Designing a minibinder for a Rap1a immunity protein domain-containing protein

The target is a Rap1a immunity protein domain-containing protein: MIKKIVIGVMALLPLTVNAGSTNAKIERILFLETGEVGLVYVYPEGGVNNPPECHGANRDYISFDASRPMAKEYISGLMAAMMADKKLTLRTEGDCIDQGVSDTLKYFSIHKN

The starting binder is: MKKEDLIEILRQLYDAVDNAEGAEIGPKFLVNENGRIFLEVEPLKQPIPKEVMKKRILEIIKEIKALN

All structures and binding changes here are a computational model's predictions, not experimental observations.

Q: In round one, does serine in place of the binder's Met1 outperform the starting design?

A: No, it is predicted to bind far worse. From its terminal loop, Met1 rests against target Phe31 and hydrogen-bonds to the backbone of target Thr34, Gly35 and Glu36. Serine holds none of these contacts, suggesting that the long nonpolar side chain anchors this end. The start remains the working design.

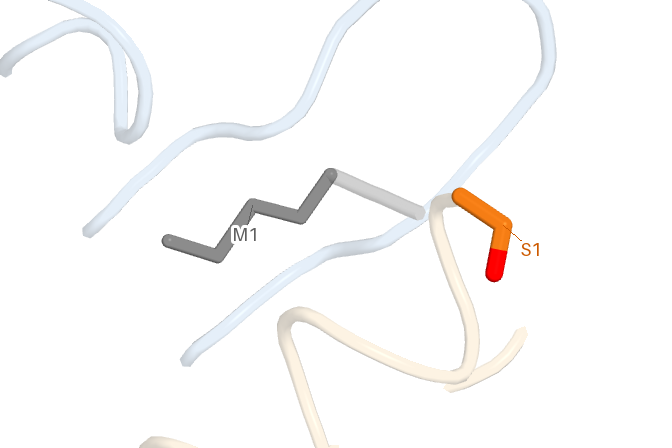
Serine (orange) in place of Met1 (gray), with the old binder laid onto the new pose and no target residue (blue in other close-ups) near enough to draw. Here and below, any dashes link polar atoms that lie close in one sampled model; the text counts only contacts that most of the models share.

Q: Should leucine in place of Glu40, on the binder's second strand, bind worse than the working design?

A: No, it is expected to bind better. Leucine keeps the contact with target Leu30 and gives up a salt bridge to target Arg28, which binder Glu42 picks up. A nonpolar neighbour probably suits the target's leucine better. Leu40 joins the working design.

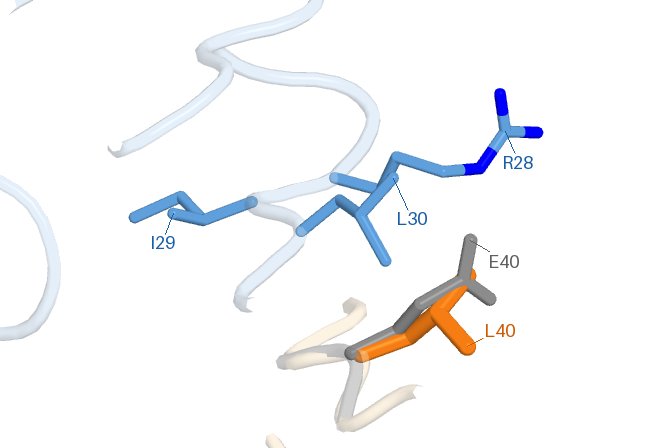
Leucine in place of Glu40, beside target Arg28, Ile29 and Leu30.

Q: What would you expect from lysine in place of Arg36, on the same strand?

A: Much weaker predicted binding. Arginine forms a salt bridge with target Glu33, which lysine only grazes. The charge is unchanged, so arginine's reach and broad tip may be what matters. Arg36 stays.

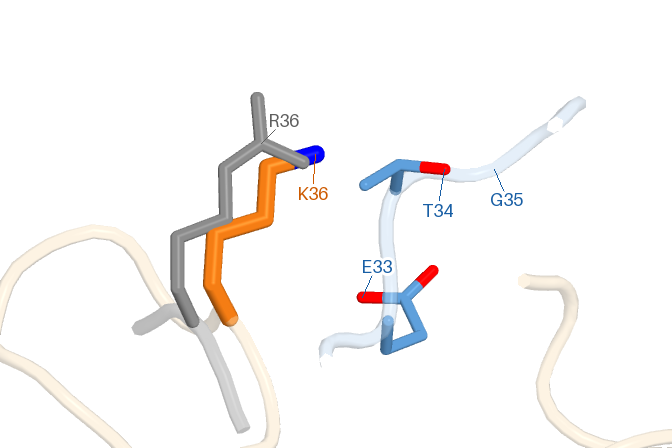
Lysine in place of Arg36, near target Glu33, Thr34 and Gly35.

Q: Does isoleucine in place of Leu40 make a better binder?

A: No, a far worse one, as modelled. Isoleucine touches target Arg28 as well as Leu30, but binder Glu42 loses its salt bridge to that arginine. Branching next to the backbone may fit this spot poorly. Leu40 stays.

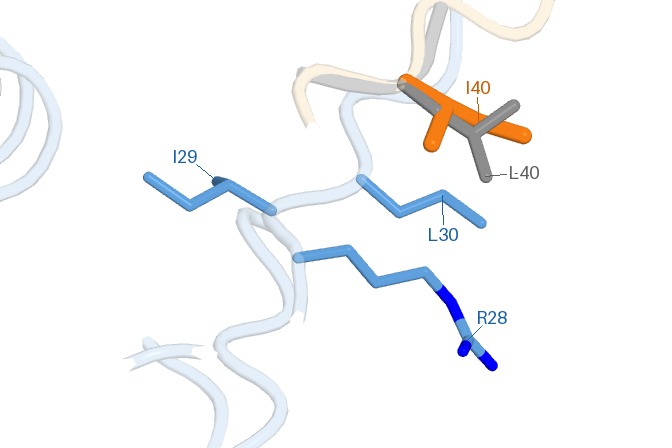
Isoleucine in place of Leu40, beside target Arg28, Ile29 and Leu30.

Q: Is it fair to say that aspartate in place of Gln46, in a binder loop, outperforms the working design?

A: No, its predicted binding falls far short, so Gln46 stays. Neither residue has a lasting contact with the target, and the small packing shifts elsewhere do not explain the drop.

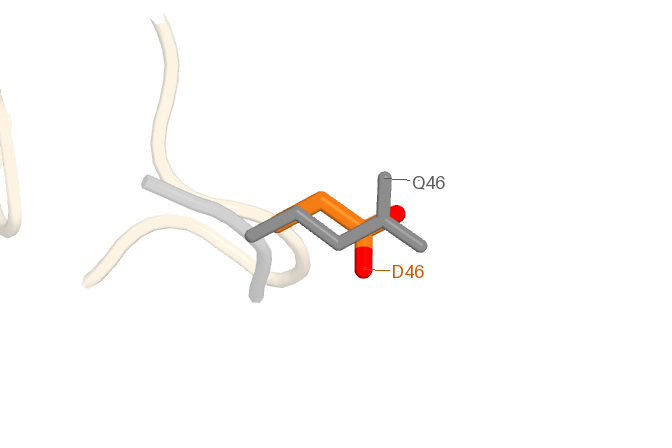
Aspartate in place of Gln46, with no target residue near enough to draw.

Q: Should glutamate in place of both Gly22 and Leu40 weaken binding?

A: Yes, greatly, by prediction. Loop position 22 loses its faint touch on target Met83. Glu40 regains the bridge to target Arg28, while binder Met1 loses its hydrogen bonds to target Thr34. Round two already favors leucine at 40, but the loop swap's share is unknown. Neither is kept.

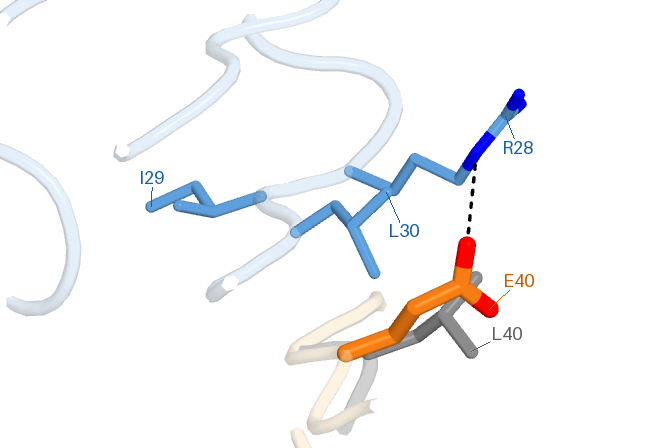
Glutamate in place of Leu40, beside target Arg28, Ile29 and Leu30.

Q: What, if anything, should aspartate in place of Glu42 do to binding?

A: It is predicted to weaken it greatly. On the second strand, Glu42 lies against target Arg28 and pairs with its charge. The shorter aspartate might not reach, but the variant cannot be placed reliably on the target, so this is a guess. Glu42 stays.

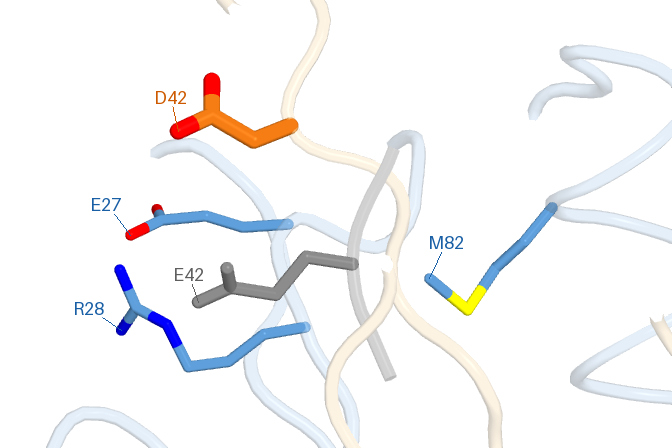
Aspartate in place of Glu42, laid onto the earlier pose near target Glu27, Arg28 and Met82.

Q: Does tyrosine in place of Ile25, on the first strand, improve the binder?

A: No, it is computed to bind far worse. Isoleucine nestles among target Met79, Met82 and Met83. Tyrosine adds a hydrogen bond to the Met82 backbone but loses Met79. This methionine patch seems to prefer a smaller, nonpolar partner here, and Ile25 stays.

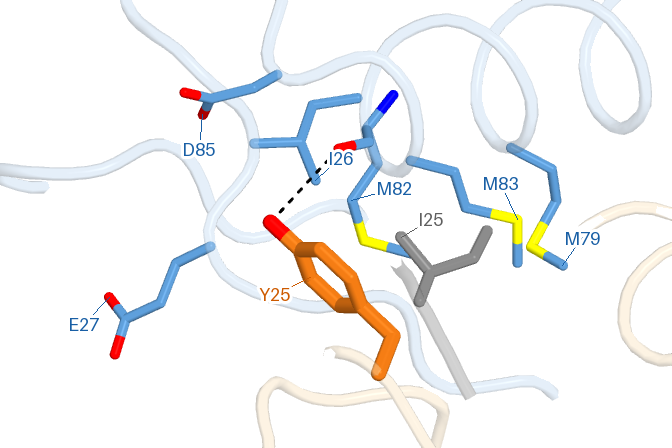
Tyrosine in place of Ile25, with target residues including Met79, Met82 and Met83.

Q: Would tryptophan in place of Leu39 outperform the working design?

A: No, it is predicted to fall far behind. Leu39, on the second strand, both leans on target Phe31 and pairs with its backbone. Tryptophan may be too bulky there, though the variant's position is too uncertain to read contacts from. Leu39 stays.

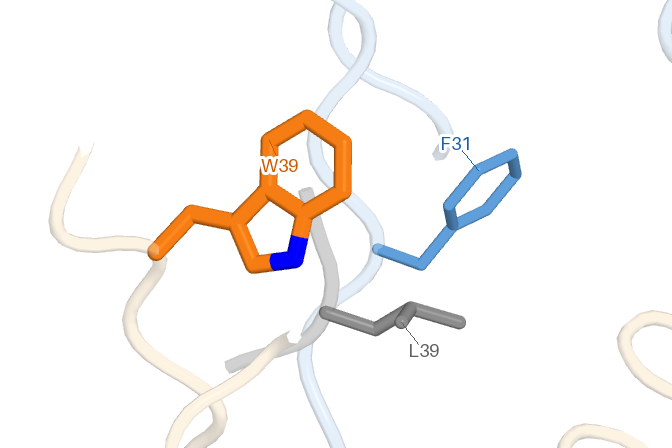
Tryptophan in place of Leu39, laid onto the earlier pose beside target Phe31.

Q: Should leucine in place of the neighbouring Phe38 bind worse?

A: Yes, far worse in the prediction. Both side chains meet target Leu30 and Leu32, but elsewhere binder Met1 loosens and binder Leu13 leaves target Met79. The broad ring may cover the two target leucines better, although the local contacts show no difference. Phe38 stays.

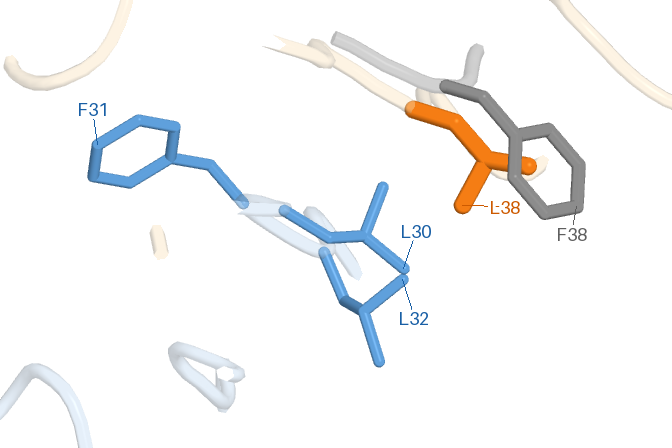
Leucine in place of Phe38, beside target Leu30, Phe31 and Leu32.

Q: What would you expect from glycine in place of Ala16, in the first helix?

A: A large loss of predicted binding. Both residues only brush target Met83. Binder Ile9 and Gln12 gain contacts, but Leu13 and Val17 lose target Met79 and Met83, respectively. Flexible glycine may unsettle the helix, and the swap is dropped.

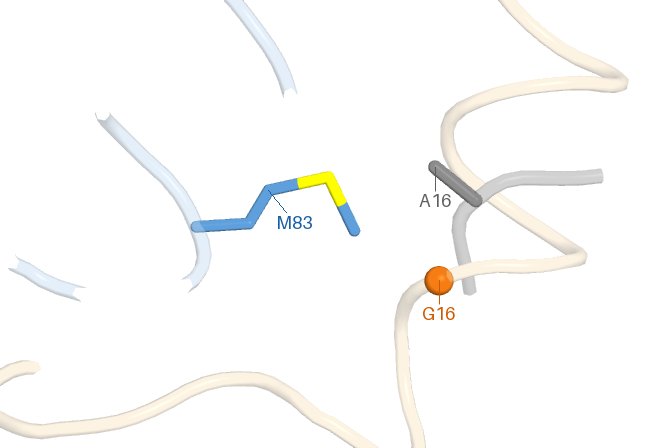
Glycine in place of Ala16, near target Met83.

Q: Does lysine in place of Leu39 make a better binder?

A: No, it is modelled as far worse. No dependable bound arrangement emerges, but a charge plausibly sits badly where leucine meets target Phe31. With round nine, this suggests a need for a medium-sized nonpolar side chain. Leu39 stays.

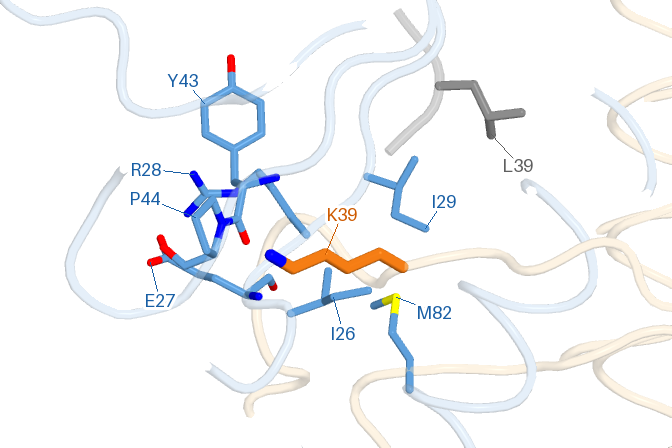
Lysine in place of Leu39, laid onto the earlier pose, with target residues including Arg28, Ile29 and Met82.

Q: Do glutamine in place of Met1 and isoleucine in place of Glu24 together outperform the working design?

A: No, predicted binding is far weaker. Loop position 24 touches target Met83 either way, while glutamine loses methionine's backbone hydrogen bonds and its hold on target Phe31 and Gly38. This echoes round one, though the two swaps cannot be separated. Neither is kept.

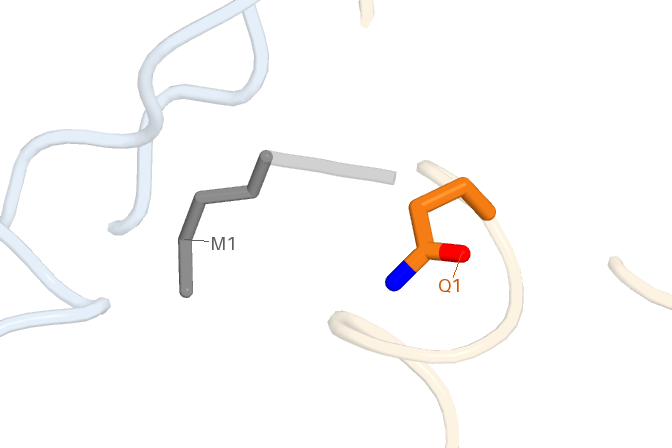
Glutamine in place of Met1, with the old binder laid onto the new pose and no target residue near enough to draw.

Q: Should tyrosine in place of Leu6, with isoleucine in place of Ala16, bind worse?

A: No, this pair in the first helix is expected to bind far better. Tyr6 keeps leucine's contact with target Phe31 but not Glu33. Where alanine hardly reaches target Met83, Ile16 presses against Met79, Ala80 and Met83. Binder Ile9 gains target Met79 as Ile25 loses it, and binder Gln12 meets target Ser76. Fuller coverage of the target helix is a plausible reason, but neither swap is tested alone. Both join the working design.

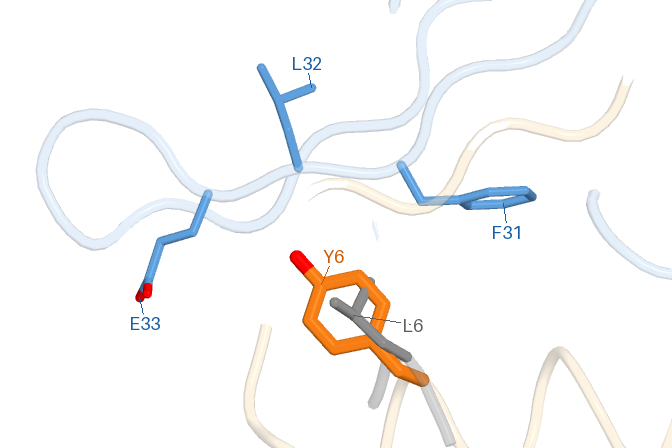
Tyrosine in place of Leu6, beside target Phe31, Leu32 and Glu33.

Q: What should tryptophan in place of the binder's Leu30 do to binding?

A: It is predicted to strengthen it. This first-strand leucine has no stable target contact, whereas tryptophan reaches the target's own Leu30. The larger ring probably buries more nonpolar surface. Trp30 is carried forward.

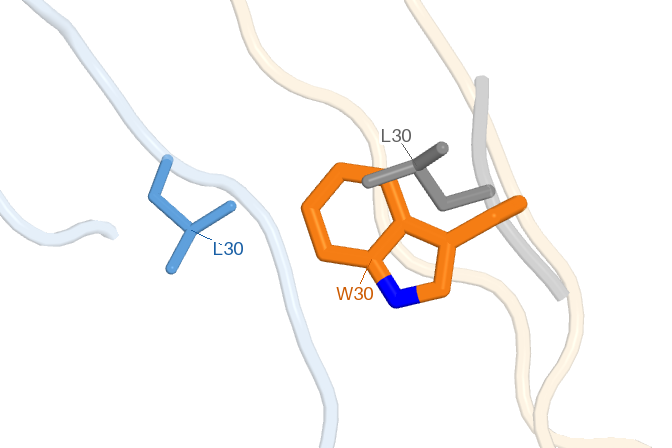
Tryptophan in place of binder Leu30, beside target Leu30.

Q: Does glutamate in place of Gln46 make a better binder?

A: No, predicted binding is about the same. Neither loop residue engages the target, and binder Ala20 slips off target Met83 at no evident cost. Negative charge alone therefore seems unlikely to explain round five. Gln46 stays.

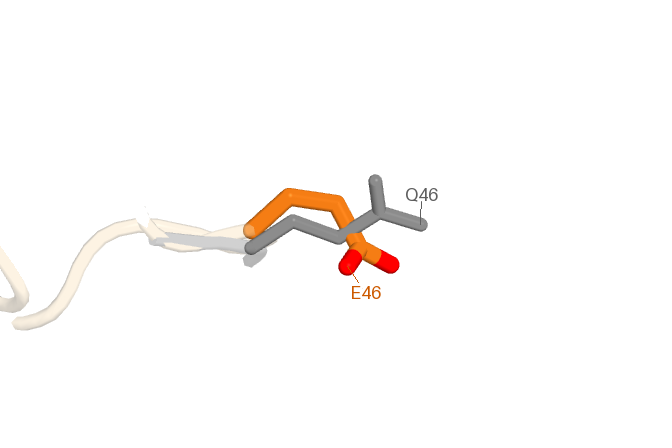
Glutamate in place of Gln46, with no target residue near enough to draw.

The best design carries Tyr6, Ile16, Trp30 and Leu40. Its interface is confidently modelled, and it is predicted to bind far better than the start.

Its sequence is: MKKEDYIEILRQLYDIVDNAEGAEIGPKFWVNENGRIFLLVEPLKQPIPKEVMKKRILEIIKEIKALN

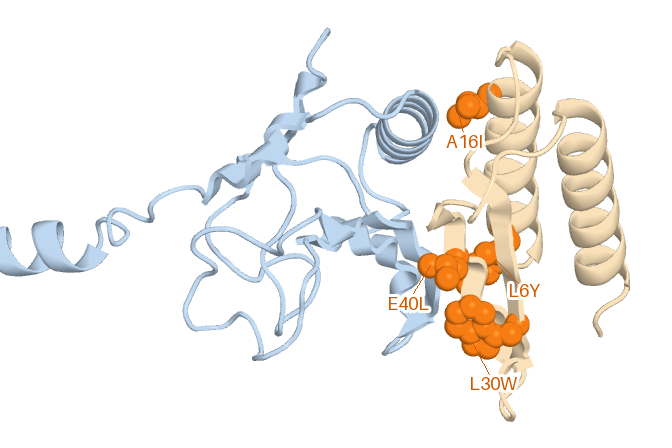
The final complex, with the target pale blue, the binder pale orange and side chains that differ from the start as orange spheres.

For this target, the predictions favor a paired strand flanked by nonpolar packing. Binder Leu39 and Val41 hydrogen-bond to the backbone of target Phe31 and Ile29. Aromatic Trp30 and Phe38, along with Leu40, cover target Leu30 and Leu32, while binder Met1, Tyr6, Ile9 and Leu39 surround target Phe31. The target's Met79, Met82 and Met83 suit aliphatic partners such as binder Leu13, Ile16 and Ile25. Arginine is favored at binder position 36, facing target Glu33, and glutamate over aspartate at 42, although its bridge to target Arg28 is not among the final contacts.

On the binder, the predictions argue against polar replacements for Met1, glycine at 16, tyrosine at 25, bulk or charge at 39 and, for unclear reasons, aspartate at 46. They also warn against assuming that similar side chains are interchangeable along the second strand, where lysine at 36, leucine at 38 and isoleucine at 40 each carry a large predicted cost.